Shaping a minibinder to the helical face of HypA

A phenylalanine lies on one helical face of the bacterial hydrogenase maturation factor HypA, with leucines nearby and polar side chains around the edges. This face was the target for a 94-residue minibinder. Nothing was measured at the bench: every structure and outcome described here was computed.

Target sequence: MHELSIALNLVEIVEEAARRAGAECVVAVHLRLGAMSGVVREALEFCFPLAAQDTLLADARLEIEMVPLVLACEPCGREVRPAKGSFRCPFCGTPSAQICQGRELEVSGIEVPDSEPTVEEAETSACSGSEMDDRPGTADGKRDVGR

Starting binder: VSESESYLRVTFKGGDEADQREVRRLARLFARFLERRGLRVALEATLEEEDGEPWVNMKVTPRPRDSGEPPPVYDLSIPLEQMRKLVRRLRRRQ

Here is the predicted structure of the unmutated complex.
Amino acid sequence: MHELSIALNLVEIVEEAARRAGAECVVAVHLRLGAMSGVVREALEFCFPLAAQDTLLADARLEIEMVPLVLACEPCGREVRPAKGSFRCPFCGTPSAQICQGRELEVSGIEVPDSEPTVEEAETSACSGSEMDDRPGTADGKRDVGR
Amino acid sequence: VSESESYLRVTFKGGDEADQREVRRLARLFARFLERRGLRVALEATLEEEDGEPWVNMKVTPRPRDSGEPPPVYDLSIPLEQMRKLVRRLRRRQ
């Protein structure tokens, strides 16, 4: 999987969406990343600031929600999370090709400054950081790539 | 090349001499850009053809100092044409 090309395409899609919303910059991009997407999170986090330079996303945070693999186990009649690297039900051992989740590579939202967010995740839209407590996951400082 | 600085190795699995010369230049500029951002990486770039299109396959190993475990290797491969556009954009901020 080519994380740099993915990051470049992602930035293009988000920048176009931000322009359609009348935004002059993007504060954050929210991404759902499936365990079976073939994309390495850390590589994408490394590539994102490179891909975003000199764009509306130049100062944007990339906030990634990892989505675990979930299979439908027909013999057990339930959804299951297999062991790492397995496509087998951990209860009965039957292999499953019915993937309920885990292939995601999708933008779930963007944050822009100074207006009501057009893409949610933010209950209070204070991008400068005067918040109560109920914030969606924040990717401040902890996502330093190259450390 | 010192371990206190970025490390660059460029190899070729094809391409004519003009393409190879261009990839050496592009990879060197990209490595210098990473260094200016304070990133210490081992960058290995390989020019090869994929589906009739020249690609620059890059493996980036972040700051390799450890007690035994090899660091992750990131695959930053892109088409050569996309590499040209990226490096040109990154140079505008020098």

In the starting model, the binder's strands covered the target's Phe46 and the region around His2 and Leu4. Its first helix lay against target Leu50, and its second ran from target Leu8 to Asp54. Each mutant was built from, and compared with, the best design so far, called the reference.

The first mutant was Leu39Tyr/Pro64Arg. Binder Leu39 only grazed the target's Phe46, and Pro64 had no lasting contact. The calculation favored the pair, which became the reference. Tyr39 now rested against Phe46, as did binder Leu34, while Arg64 stayed clear of the target. Fuller burial of the target's ring was a plausible cause, although the two swaps were not separated.

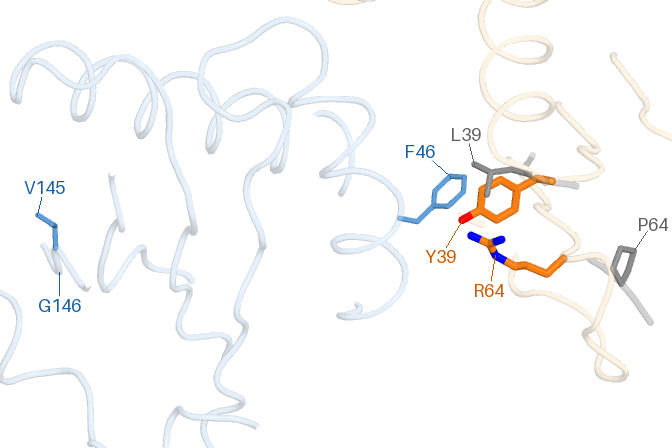
Leu39Tyr/Pro64Arg with target Phe46, Val145 and Gly146; old side chains are gray, new ones orange and target residues blue. Each close-up shows one of several predicted models, with close polar atoms joined by dashes; only those that persist from model to model count as bonds in the text.

Pro62Thr/Gln82Asp/Arg93Ala changed three binder residues that touched the target's Phe46, Leu8 and Gln53, respectively. Predicted binding was stronger, and all three swaps were kept. Each new side chain retained its predecessor's partner. Elsewhere, binder Leu86 gained contact with target Leu50, and binder Arg92 with target Asp54. The second helix may have settled more closely, but no single swap could be credited.

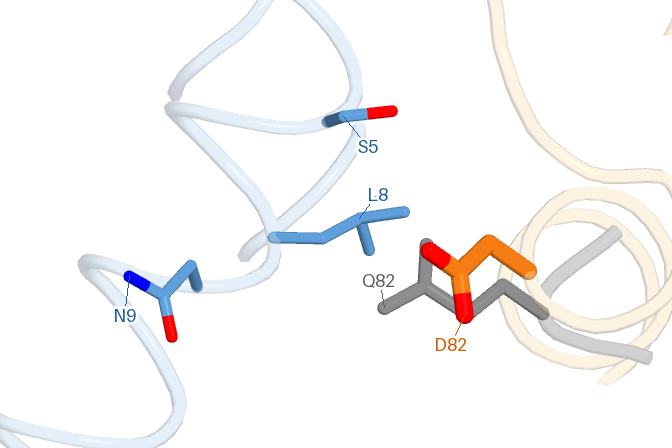
Gln82Asp with target Ser5, Leu8 and Asn9.

In Leu76Phe/Pro79Ser, both swaps fell on the binder's fourth strand. Leu76 sat among the target's Leu4, Phe46 and Cys47, and Pro79 brushed its Ser5. This mutant ranked higher and took over as the reference. Phe76 held the same partners and also reached target Glu3, whereas Ser79 made no persistent contact. The larger ring probably filled this mostly nonpolar hollow better, though removing the proline may also have mattered.

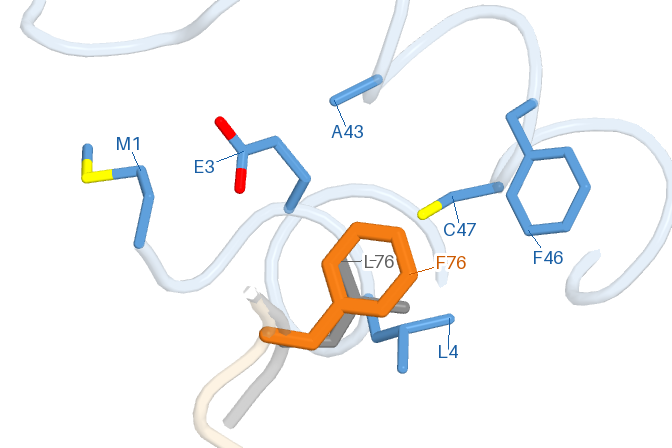
Leu76Phe with target Met1, Glu3, Leu4, Ala43, Phe46 and Cys47.

Pro72Arg altered a residue on the same strand that made no regular contact with the target. The mutant was predicted to bind better and was carried forward. Arg72 came just within reach of the target's Glu42, and other contacts shifted. Binder Phe30 and Val60 gained target Phe46, and binder Phe33 gained target Pro49. Meanwhile binder Tyr39 lost Phe46, Leu34 lost Leu50, and Phe76 lost Glu3. A positive charge near the glutamate may have helped, but so light a touch did not fully explain the gain.

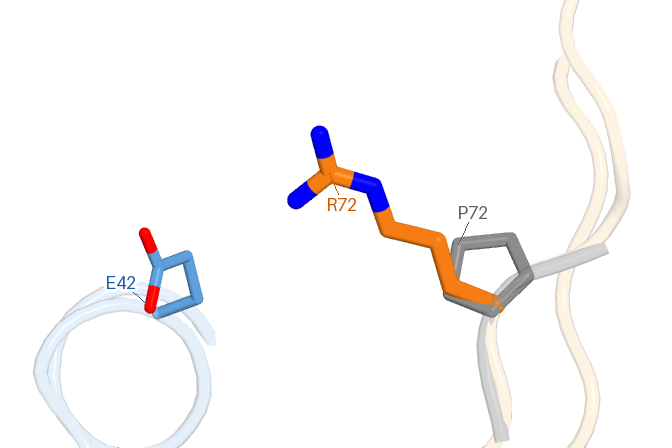
Pro72Arg with target Glu42.

Next came Phe30Gln/Arg37Asn/Lys85Arg. On the binder's first helix, Phe30 lay against the target's Phe46 and Leu50, while Arg37 by now had no stable partner. On the second, Lys85 formed a salt bridge with target Glu12. The combination was favored by the calculation and became the new reference. Gln30 kept Leu50 and added a hydrogen bond to target Gln53, Arg85 preserved the salt bridge, and Asn37 stayed unengaged. Binder Leu34 regained Leu50, and binder Ser77 formed a main-chain hydrogen bond with target Leu4, although binder Leu86 lost both leucines. Glutamine seemed suited to this border between nonpolar and polar surface, but its share of the gain was unknown.

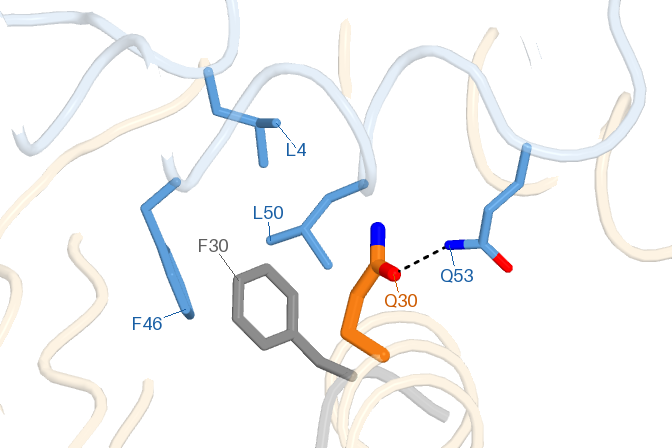
Phe30Gln with target Leu4, Phe46, Leu50 and Gln53.

Arg89Lys changed a residue on the binder's second helix that hydrogen-bonded to the backbone of the target's Ala51 and Gln53 and leaned on Thr55. Predicted binding was far weaker, and the swap was dropped. The model could no longer place the binder reliably, so charge alone was evidently insufficient. Arginine's longer side chain ends in a flat guanidinium group that can donate to several carbonyl oxygens at once, an arrangement lysine probably could not reproduce.

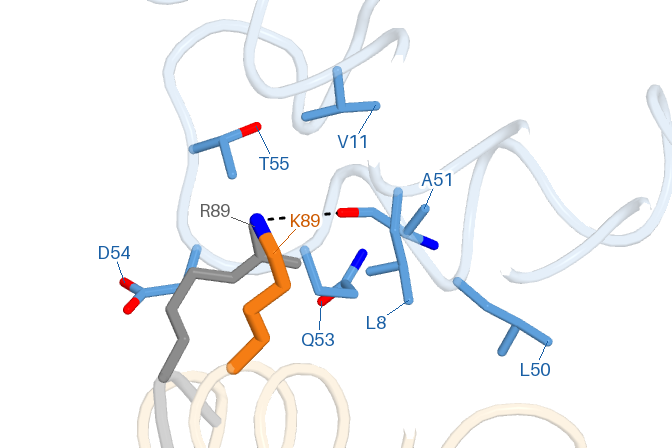
Arg89Lys with target Leu8, Val11, Leu50, Ala51, Gln53, Asp54 and Thr55.

Arg89Ile put a branched, nonpolar side chain in place of the same backbone-binding arginine. It ranked far lower and was not kept. No dependable pose emerged. Isoleucine has no side-chain hydrogen-bond donor, so it presumably left the carbonyls at the end of the target's helix without a partner.

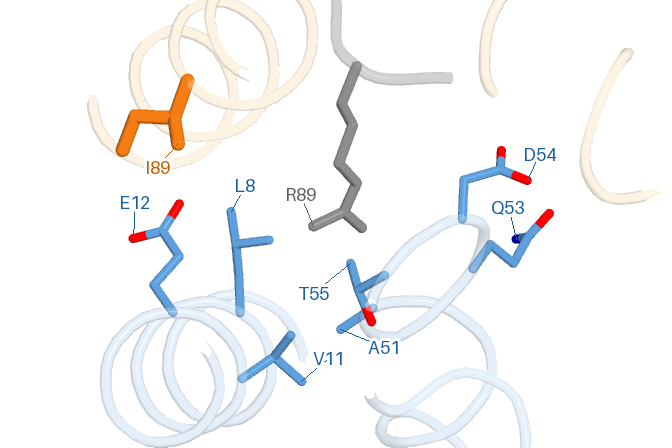
Arg89Ile, overlaid on the reference pose, with target Leu8, Val11, Glu12, Ala51, Gln53, Asp54 and Thr55.

Val60Trp/Arg89Gln paired another swap of that arginine with one at binder Val60, a strand residue touching the target's Phe46. The calculation strongly disfavored it, and the reference stood. The binder adopted a different pose, with Trp60 against target Glu42, Glu45 and Phe46, and Gln89 without a steady partner. Loss of the arginine could have been enough, though the bulky tryptophan may also have displaced the binder.

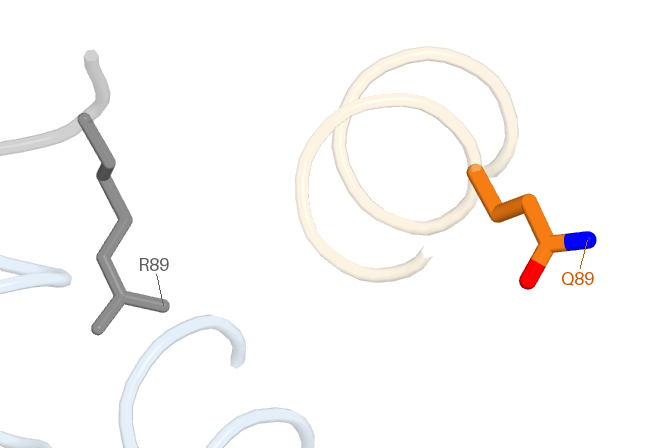
Arg89Gln, with the reference binder overlaid on the mutant's pose and no target residue near enough to draw.

Ser4Thr/Met58Phe/Phe76Ala combined a loop swap with two in the strands. Binder Ser4 had no regular partner, Met58 skimmed the target's Leu4, and Phe76 nestled among target Leu4, Phe46 and Cys47. This mutant was predicted to bind much worse and was set aside. Its placement on the target was uncertain. Alanine would leave empty a hollow that leucine and phenylalanine had both occupied, but crowding by Phe58 could not be excluded.

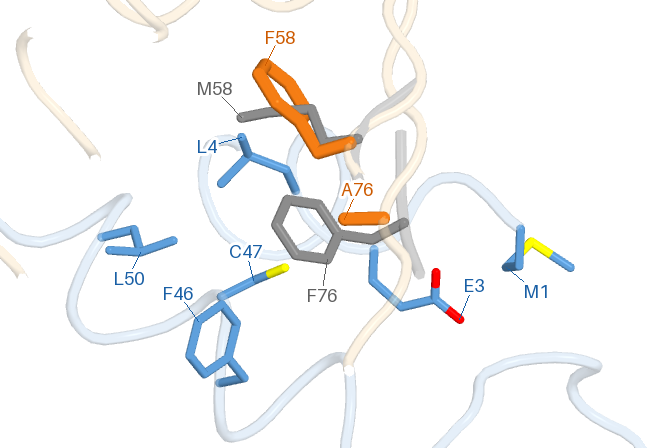
Phe76Ala and Met58Phe, overlaid on the reference pose, with target Met1, Glu3, Leu4, Phe46, Cys47 and Leu50.

In Gln30Trp/Arg85Lys/Arg91Glu, the outgoing binder residues were Gln30, which touched target Leu50 and hydrogen-bonded to Gln53; Arg85, which paired with target Glu12; and Arg91, which had no lasting contact. The mutant ranked lower, leaving the reference unchanged. Trp30 lay against target Leu4 and Leu50 but gave up the hydrogen bond, while Lys85 maintained the salt bridge. Binder Leu34 lost Leu50, and binder Ser77 lost its main-chain bond to Leu4. Together with the earlier phenylalanine, this suggested that a large ring at position 30 fitted less well than glutamine. However, both aromatic versions also carried Lys85, so the effects remained entangled.

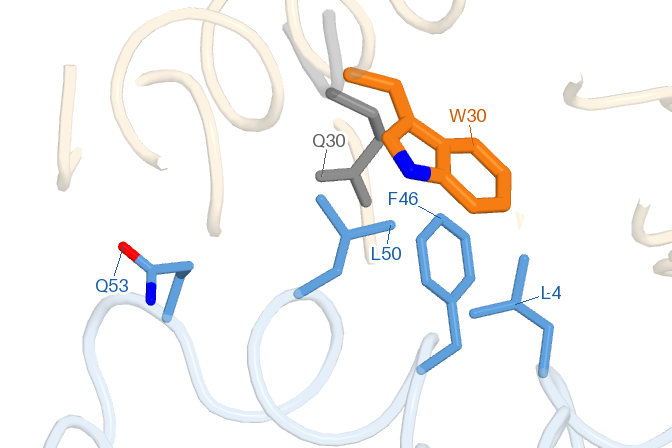
Gln30Trp with target Leu4, Phe46, Leu50 and Gln53.

Arg72Asn/Ser79Glu involved the binder's fourth strand, where Arg72 lightly touched the target's Glu42 and Ser79 by now made a backbone hydrogen bond with target Ser5. Predicted binding became much weaker, and neither swap was retained. The binder moved to another pose, in which Asn72 hydrogen-bonded to Glu42 and Glu79 had no consistent contact. Removing a positive charge and adding a negative one may have been a poor match for this acidic face.

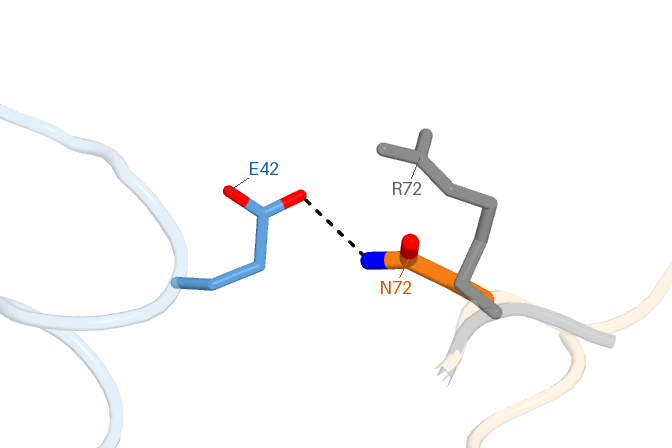
Arg72Asn with target Glu42, the reference binder being overlaid on the mutant's pose.

Val1Gln/Arg32Gln changed the binder's first residue and one on its first helix, neither in regular contact with the target. The ranking was essentially unchanged, and the reference was retained. Both glutamines also stayed off the interface, which probably explained the indifference.

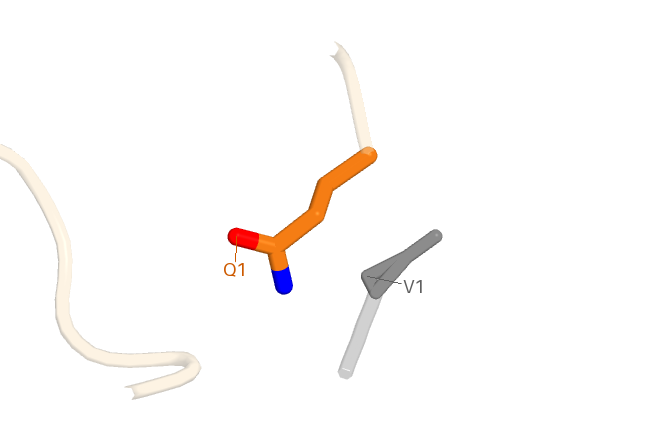
Val1Gln, with no target residue near enough to draw.

Ser77Glu/Ser79Leu/Arg89Leu replaced three hydrogen-bonding residues of the binder. Ser77 paired its main chain with the target's Met1 and Leu4 and also bonded to His2; Ser79 engaged target Ser5; and Arg89 held the backbone of target Ala51 and Gln53. The mutant was heavily disfavored by the calculation and was discarded. No trustworthy pose was found. Since losing the arginine had been so costly on its own, the result said little about either serine.

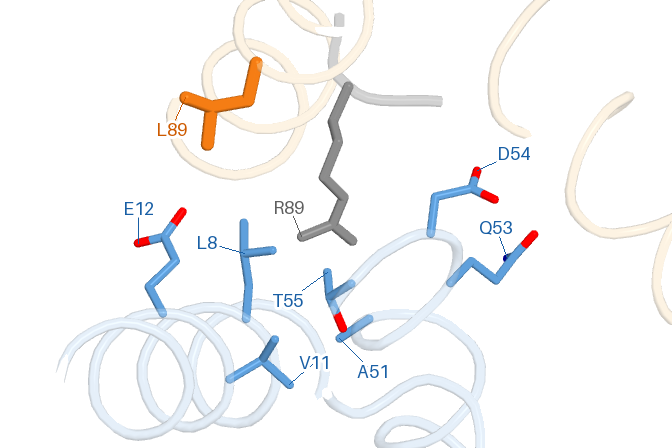
Arg89Leu, overlaid on the reference pose, with target Leu8, Val11, Glu12, Ala51, Gln53, Asp54 and Thr55.

Ile78Val removed one carbon from a binder side chain that rested on the target's Leu4 and Ser5. It was predicted to bind far worse, so isoleucine stayed. The model could not settle on a complex. Valine suits a strand just as well, which pointed to lost packing against Leu4, although the contacts hardly accounted for so large an effect.

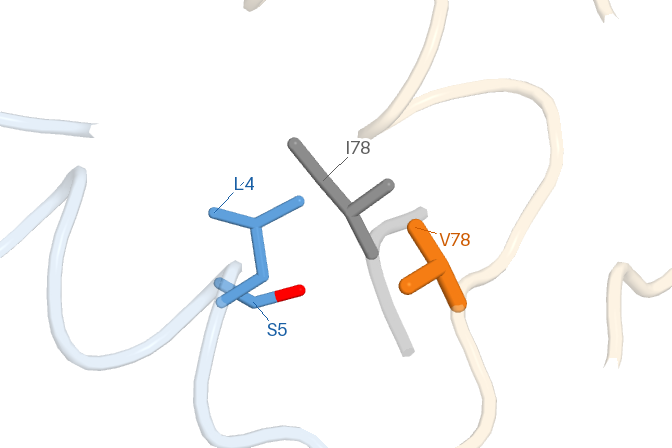
Ile78Val with target Leu4 and Ser5.

Phe33Tyr/Phe76Leu/Arg89Leu spanned the interface. Binder Phe33 covered the target's Pro49, Leu50 and Gln53, Phe76 sat between target Leu4, Phe46 and Cys47, and Arg89 bonded to the backbone of target Ala51 and Gln53. The mutant ranked much lower and was not adopted. Its pose could not be assigned with confidence. Leucine had occupied position 76 in earlier designs that docked, making the missing arginine a likelier cause, with the tyrosine's role unresolved.

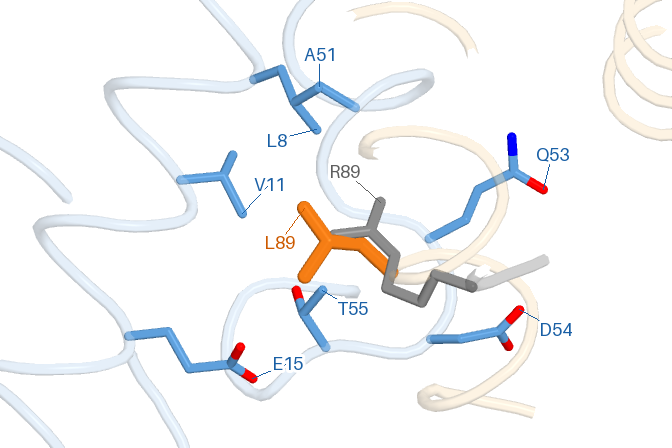
Arg89Leu, overlaid on the reference pose, with target Leu8, Val11, Glu15, Ala51, Gln53, Asp54 and Thr55.

Phe33Tyr/Leu34Ile changed neighbors on the binder's first helix. Phe33 lay over the target's Pro49, Leu50 and Gln53, and Leu34 touched target Phe46 and Leu50. Predicted binding was far weaker, and the reference held. The model offered no reliable docking. The added hydroxyl might have been buried without a partner, or isoleucine's branching near the backbone might have disturbed the helix and its packing.

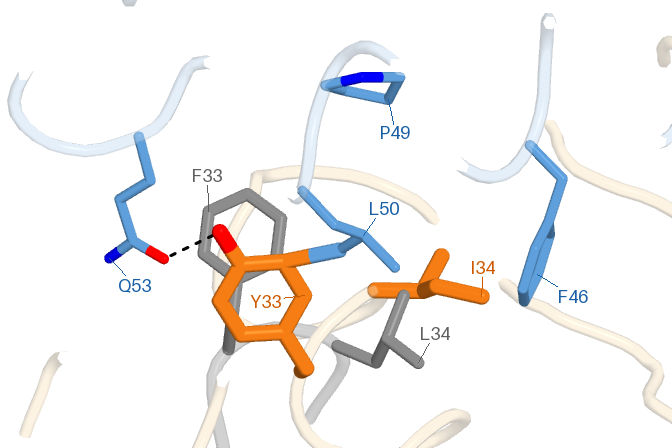
Phe33Tyr/Leu34Ile with target Phe46, Pro49, Leu50 and Gln53.

The best design overall was the reference established by Phe30Gln/Arg37Asn/Lys85Arg, which also carried Leu39Tyr/Pro64Arg, Pro62Thr/Gln82Asp/Arg93Ala, Leu76Phe/Pro79Ser and Pro72Arg. It ranked far higher than the starting binder, and its interface was predicted with confidence.

Final binder: VSESESYLRVTFKGGDEADQREVRRLARLQARFLERNGYRVALEATLEEEDGEPWVNMKVTTRRRDSGEPPRVYDFSISLEDMRRLVRRLRRAQ

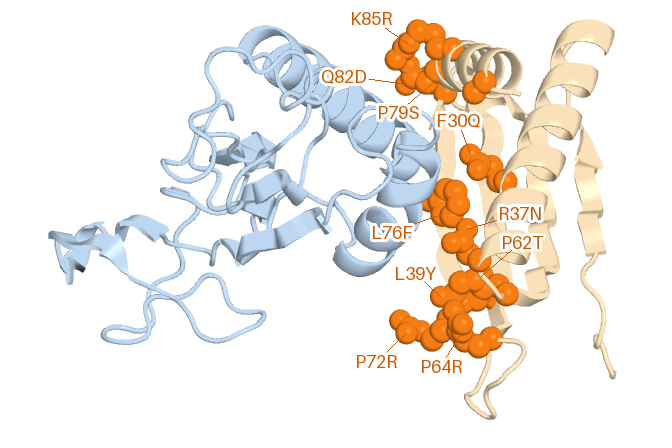
The final complex, with the target pale blue, the binder pale orange and side chains that differ from the start shown as orange spheres.

The predictions favored a closely fitted nonpolar center on this target. Binder Phe76 and Ile78 covered the target's Leu4, while binder Leu34, Val60, Thr62, Tyr74 and Phe76 surrounded its Phe46, and binder Phe33 and Leu34 lay over its Leu50. At the polar rim, the clearest preference was for arginine at binder position 89, bonded to the backbone of target Ala51 and Gln53. Arginine at position 72, near target Glu42, was also favored. With less direct support, the best model used glutamine at 30 for target Gln53, a basic residue at 85 for target Glu12, aspartate at 82 for target Ser5, and serines at 77 and 79 along the target's N terminus.

The calculations argued most firmly against replacing binder Arg89, even with lysine, and against shortening Ile78. Mutants with a smaller residue at 76, tryptophan at 30 or 60, tyrosine at 33 or glutamate at 77 or 79 were also disfavored, though always in company with other swaps. In the model, even chemically conservative changes could be costly where the binder fitted closely against HypA.